# Designing a nanobody against profilin

Our target is profilin from Eurotiomycetes.

Target sequence: MKVIVDSFKPTSRDDEVKEVQSSGFFVGGEKYVTLKSDDSRLYGKKGKEGIVIVKTKKALLIAHYPETVQPGAATNTVETLGDYLSGLGY

Starting nanobody, numbered sequentially rather than by an antibody scheme: QVQLQESGGGLVQPGGSLRLSCAASGTISDDNVMGWYRQAPGKERELVASIFSLGIIAYAESVEGRFTISRDNVKNTLYLQMNSLKPEDTAMYYCRDFTTGSWGQGTQVTVSS

Predicted starting complex, target first:
């Protein structure tokens, strides 16, 4: 999880590449290719299945989505999950 | 109004497994947002796992890879399969239907050596 936690930290230099963007990351012993990352979300893929890791104030949540979920729907669902959990204080 | 009843809790050794069930009194569907929460003594209730539409499932990091949420819409039942249990998993576990806001009464899970 150190690589994942570090992905949510801002870089101090324009040329600095986060480890997750160059090497991917592991969840549960499975390696994922990084699709994108920002201050609170890390998106990855293993084969056709997707994963998004959402950092909240209280927790790190790991959401899996199947191949049948379109990228736009996955993004919308992740944003809804974050809003929903924020309403609950997570 | 949906009524929810949890079952399947109990006493188990570390490394053991339990399967929790949440029977709903009304029809549930793939559109219902449902999940499991837990509350240990002296702690806030925390989200453990959620199931959403379109096959999207989320877990708290602390249970990822050990717990599996699933739903059987024919039986109107939500499940939580709990493997590789640890003493820190000891808590009252609650089922919630986020769509209706309903809570179950809870089922106790105790993991002790």
């Amino acid at each position: 999880m150190k690589v994942i936690v570090d992905s949510f930290k801002p870089t101090s230099r324009d040329d600095e590449v986060k480890e997750v963007q160059s090497s991917g990351f592991f969840v549960g012993g499975e390696k994922y290719v990084t699709l994108k990352s920002d201050d609170s979300r890390l998106y990855g893929k293993k084969g056709k299945e997707g994963i998004v890791i959402v950092k909240t104030k209280k927790a790190l949540l790991i959401a899996h989505y199947p191949e049948t979920v379109q990228p736009g729907a996955a993004t919308n669902t992740v944003e809804t999950l974050g809003d929903y959990l924020s309403g609950l204080g997570y | 109004q949906v009524q929810l009843q949890e079952s399947g809790g109990g006493l188990v050794q570390p490394g053991g497994s339990l399967r929790l069930s949440c029977a709903a009194s009304g029809t549930i569907s793939d559109d219902n947002v449902m999940g499991w929460y837990r509350q240990a003594p002296g702690k806030e209730r925390e989200l453990v796992a959620s199931i959403f539409s379109l096959g999207i499932i989320a877990y708290a990091e602390s249970v990822e890879g050990r717990f599996t949420i699933s739903r059987d819409n024919v039986k109107n039942t939500l499940y939580l399969q709990m493997n590789s249990l640890k003493p820190e998993d000891t808590a009252m576990y609650y089922c919630r239907d986020f769509t209706t806001g309903s809570w179950g009464q809870g089922t106790q899970v105790t993991v002790s050596s």

Every structure and binding effect here, however plausible, is a prediction rather than a measurement.

## 1. I57->V

We begin in the nanobody's CDR2, where I57 makes a backbone-to-backbone hydrogen bond with target H64, and try I57->V. Predicted affinity is essentially unchanged, so the starting design remains the parent sequence, the one we build on. Valine keeps the bond, which probably has little need of the missing methyl group.

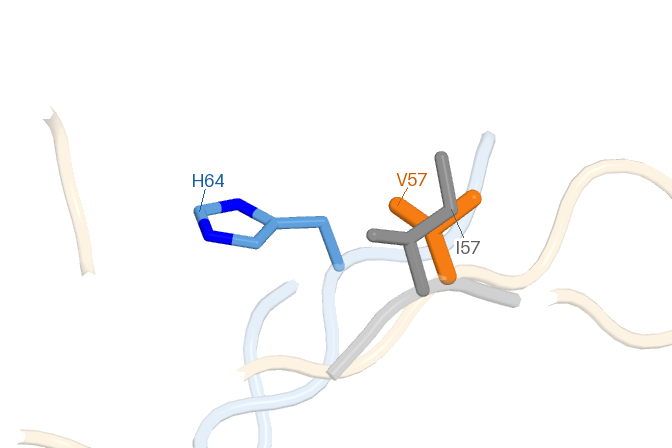
I57->V beside target H64, with the old side chain in gray, the new one in orange and the target in blue. In every panel, a dashed line is a polar contact in that particular model; the text goes by what most predictions agree on, which may be fewer bonds.

## 2. L54->R and Y59->M

This candidate pairs L54->R with Y59->M. L54 only brushes target P66, V69 and A73, while Y59 bonds to the backbone of target I62 and rests against H64. Predicted affinity is lower, and we keep the parent sequence. No reliable binding pose emerges, so we cannot tell whether the added charge or the lost ring matters more.

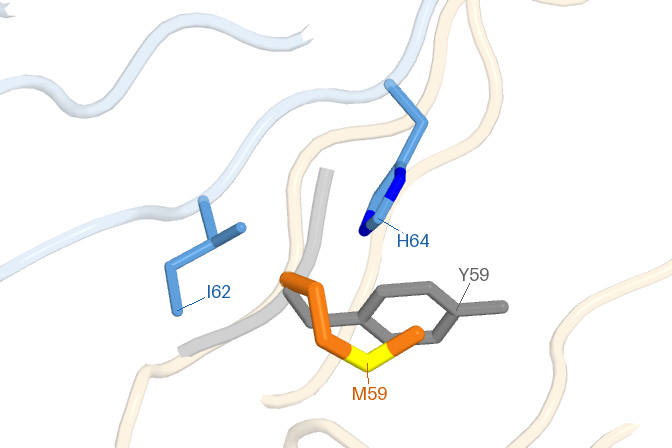
Y59->M, overlaid on the parent's pose, with target I62 and H64.

## 3. A58->F and R96->M

Next come A58->F and, in CDR3, R96->M. The small A58 sits against target A63, and R96 grazes target L88. The pair gives lower predicted affinity and is dropped. The model cannot place this candidate confidently. A phenyl ring may be too large for position 58, though losing the arginine could also matter.

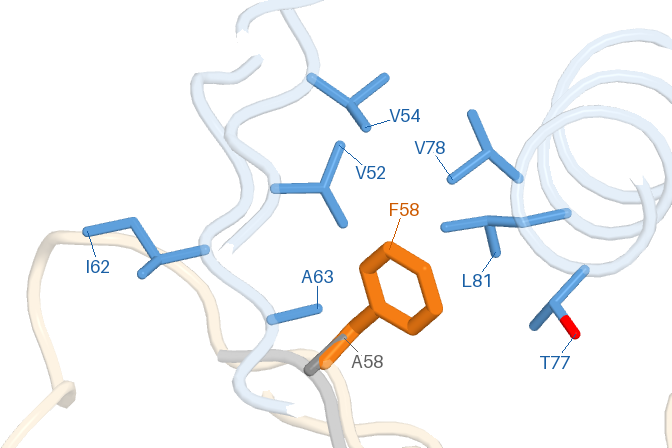
A58->F among target residues including I62, A63, T77 and L81.

## 4. G55->S and F98->W

Now consider G55->S with F98->W. G55 lies at the fringe of target H64 and P66, and F98 meets target Y84 through packing and a backbone hydrogen bond. Predicted affinity holds about level, and the parent sequence stays. Serine leans on target P66, tryptophan spreads over L81, Y84 and L85, and binder I56 reaches target A74. The hydrogen bond to Y84 disappears, perhaps offsetting the extra packing.

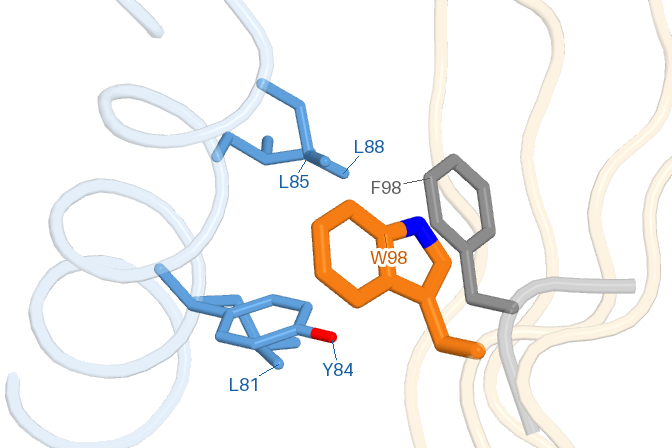
F98->W with target L81, Y84, L85 and L88.

## 5. A58->K and R96->Q

A58->K and R96->Q revisit the alanine on target A63 and the arginine near target L88. Here predicted affinity is lower, so neither is kept. The binding geometry is uncertain. Lysine may be too long and too charged for this nonpolar spot, but once again the arginine is removed at the same time.

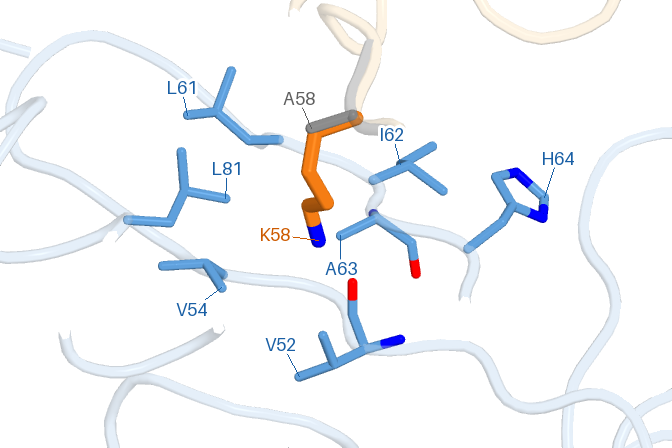
A58->K, overlaid on the parent's pose, near target L61, A63 and L81.

## 6. G55->Y and F98->L

G55->Y adds a ring at the edge of target H64 and P66, while F98->L removes the one against target Y84. We get lower predicted affinity and leave both behind. With no dependable pose, crowding at 55 and lost aromatic packing at 98 are both possible explanations.

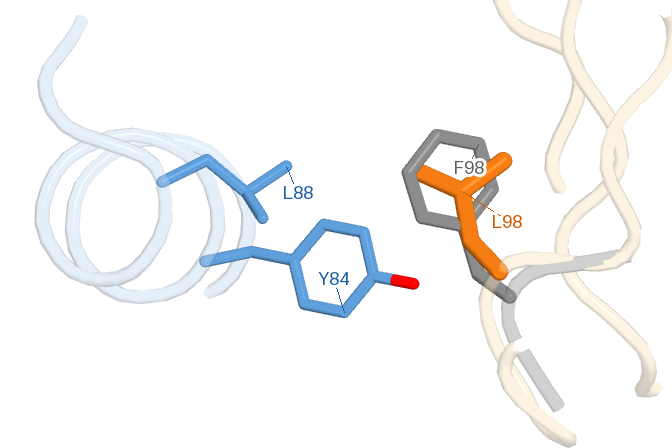
F98->L, overlaid on the parent's pose, with target Y84 and L88.

## 7. A58->V and Y59->G

A58->V modestly enlarges the residue on target A63, and Y59->G removes the ring lying on target H64. Predicted affinity is higher, making this our parent sequence. Valine touches both target A63 and L81, and glycine preserves the backbone bond to I62. Binder Y37 gains target L85, while binder I56 loses target Y65. Valine plausibly fills a small hydrophobic gap, though we see it only alongside the glycine.

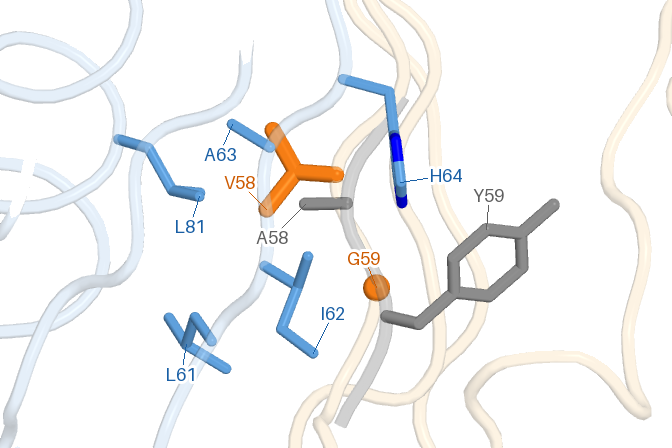
A58->V and Y59->G with target L61, I62, A63, H64 and L81.

## 8. L54->N

L54->N puts a polar amide in place of a leucine that now skims target P66 and V69. This single mutation yields higher predicted affinity and joins the parent sequence. Asparagine makes only light contact with target V69 and T77, but binder I56 now packs against target Y65 and A74, and binder V33 against target Y84. The benefit may be indirect, through a better-seated loop.

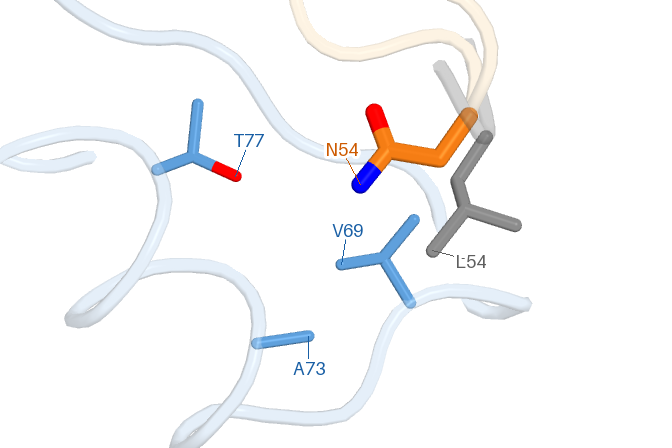
L54->N near target V69, A73 and T77.

## 9. F52->L and T99->N

We turn to F52->L and T99->N. F52 covers target T77 and L81, whereas T99 hardly reaches target Y84. Predicted affinity comes out lower, and the parent sequence stands. Leucine keeps T77 but loses L81, and asparagine finds no lasting partner. Binder V33 and Y37 also lose target Y84 and L85, respectively. The ring at 52 may help seat the nanobody along this helix, although its effect is not isolated.

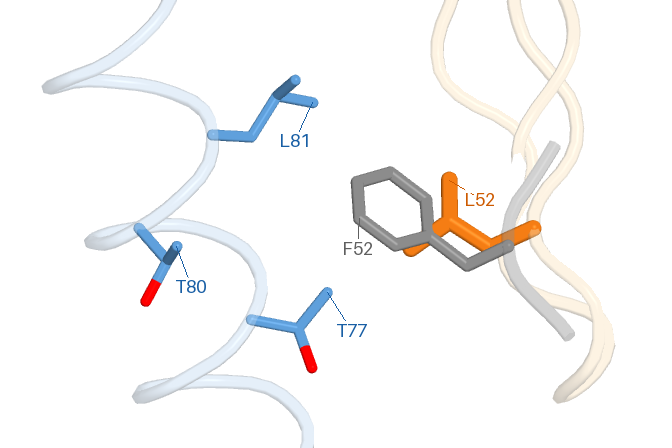
F52->L with target T77, T80 and L81.

## 10. G55->S and V58->H

This candidate combines G55->S, beside target H64 and P66, with V58->H, where valine nestles against target A63 and L81. Predicted affinity is far lower, and we discard it. No convincing pose is found. Since serine at 55 was tolerated in candidate 4, suspicion falls on histidine, a bulky, polar ring in an apparently tight, greasy space.

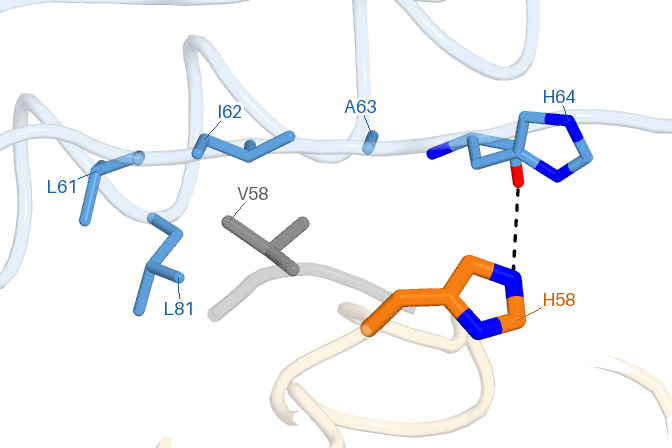
V58->H among target L61, I62, A63, H64 and L81.

## 11. I57->T and G59->Y

I57->T and G59->Y alter the residues whose backbones pair with target H64 and I62, respectively. The result is higher predicted affinity, and both enter the parent sequence. The two backbone bonds persist, and the restored tyrosine lies against H64 again. That recovered packing is a likely contributor, while threonine may suit the strand by staying branched but becoming more polar.

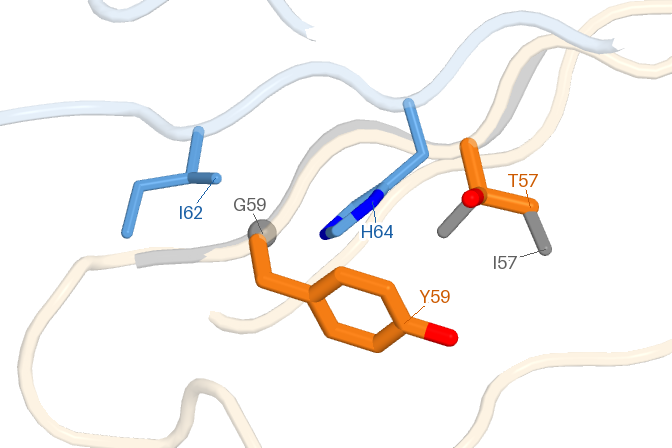
I57->T and G59->Y with target I62 and H64.

## 12. G55->A and T57->I

G55->A adds a methyl near target H64 and P66, and T57->I returns isoleucine to the position bonded to H64. Together they give lower predicted affinity, so we keep glycine and threonine. Alanine contacts target P66, the backbone bond at 57 survives, and binder F52 loses a contact with target T80. These small shifts do not clearly explain the decline.

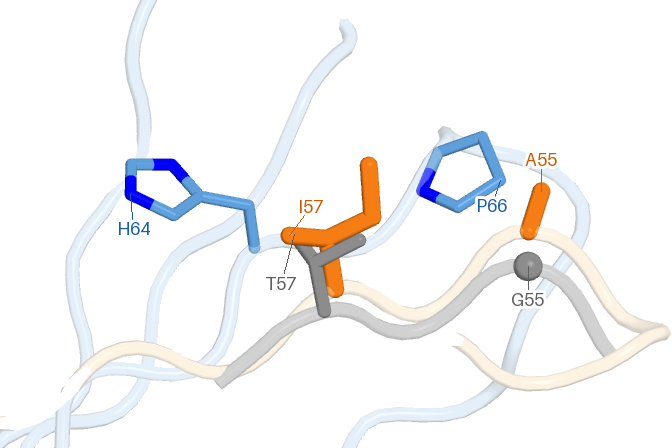
G55->A and T57->I with target H64 and P66.

## 13. I56->Y

I56->Y changes a residue tucked among target Y65, V69, A74 and T77. Predicted affinity is much lower, and the parent sequence keeps its isoleucine. The complex can no longer be modelled with confidence. With only one mutation involved, the likely reading is that this pocket cannot accommodate a broad, rigid ring.

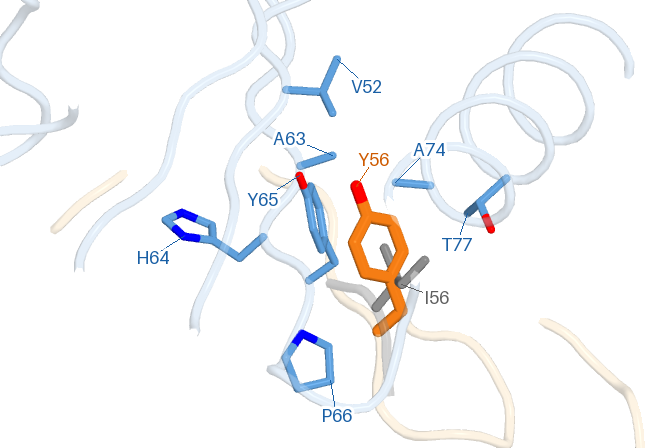
I56->Y, overlaid on the parent's pose, near target Y65, A74 and T77.

## 14. G55->V and T99->V

G55->V and T99->V put valines at two peripheral sites, one by target H64 and P66, the other by target Y84. We see far lower predicted affinity and adopt neither. V55 packs against P66 and V99 still only grazes Y84, so the contacts offer no explanation. Perhaps the loop at 55 needs a backbone shape that glycine adopts easily, serine tolerates and branched valine resists.

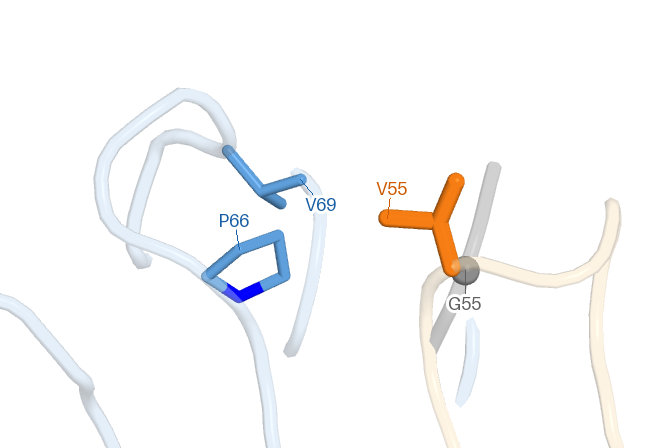
G55->V with target P66 and V69.

## 15. I56->M and F98->Y

I56->M acts in the pocket of target Y65, V69, A74 and T77. F98->Y adds a hydroxyl to a ring that now lies on target L81 and Y84. Predicted affinity is higher, and the parent sequence takes both. Each new residue keeps the same partners, although binder F52 loses target T80. Flexible methionine may mould to the pocket where tyrosine could not, but the gain could come from either mutation.

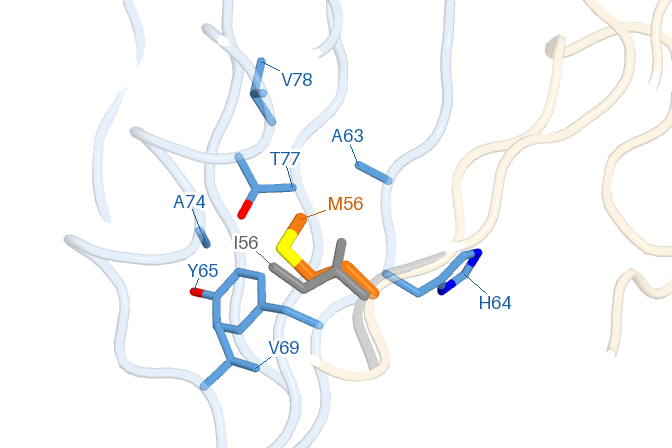
I56->M among target residues including Y65, V69, A74 and T77.

## 16. V33->P and T99->D

V33->P changes a CDR1 residue resting on target Y84, and T99->D adds a charge where threonine currently has no steady target contact. This candidate shows higher predicted affinity and becomes the parent sequence. Proline keeps the contact with Y84, and aspartate just brushes it. The contacts reveal little about why, though proline might stiffen the loop in a useful shape.

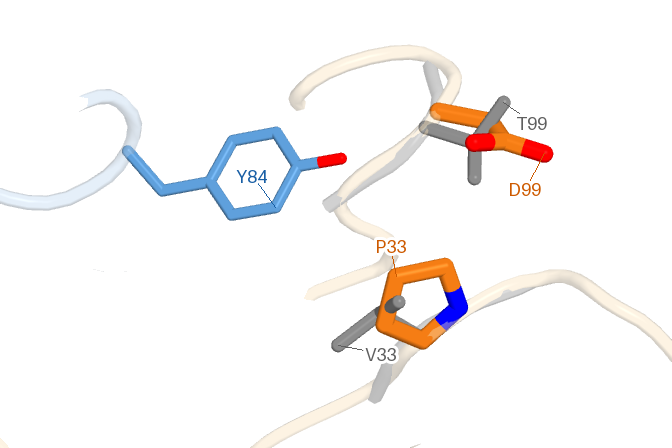
V33->P and T99->D with target Y84.

## The resulting nanobody

Candidate 16 is the best overall, with a confidently modelled interface and far higher predicted affinity than the start. It carries V33->P, L54->N, I56->M, I57->T, A58->V, F98->Y and T99->D.

Final sequence: QVQLQESGGGLVQPGGSLRLSCAASGTISDDNPMGWYRQAPGKERELVASIFSNGMTVYAESVEGRFTISRDNVKNTLYLQMNSLKPEDTAMYYCRDYDTGSWGQGTQVTVSS

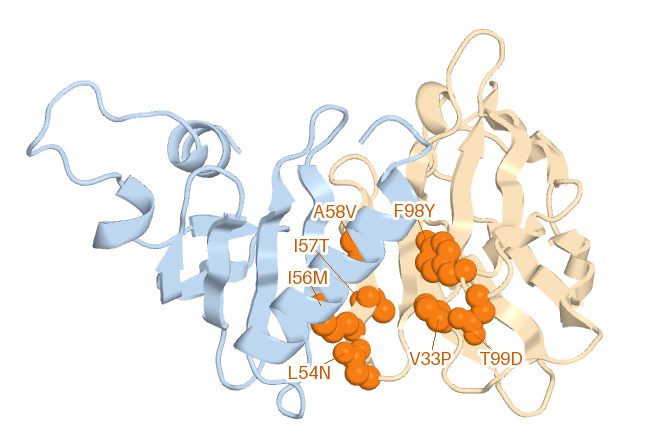
The whole final complex, with profilin in pale blue, the nanobody in pale orange and side chains that differ from the start as orange spheres.

## What this profilin wants from a binder

The predictions favor a binder that pairs with the target's strand. The backbones of binder T57, Y59 and E61 bond to target H64, I62 and L60, respectively, with the Y59 ring resting on H64. Untested framework residues add support: binder E44 forms a salt bridge with target K58, and binder E64 hydrogen-bonds to target H64.

Beside the strand, the models prefer nonpolar side chains of the right size: valine at binder 58, against target A63 and L81, and methionine or isoleucine at 56, among target Y65, V69, A74 and T77. At the rim, they favor glycine at binder 55 and asparagine at 54, which ultimately hydrogen-bonds to target T77.

Along the target's helix, they favor aromatic rings at binder 52 and 98, covering target T77, L81 and Y84. Binder P33 also meets Y84, R96 bonds to its backbone, and Y37 and L47 cover target L85.

Above all, the predictions argue against tyrosine at binder 56. Because the other evidence comes from paired mutations, they warn more tentatively against large or charged residues at 58, bulk at 55, and leucine replacing the rings at 52 and 98.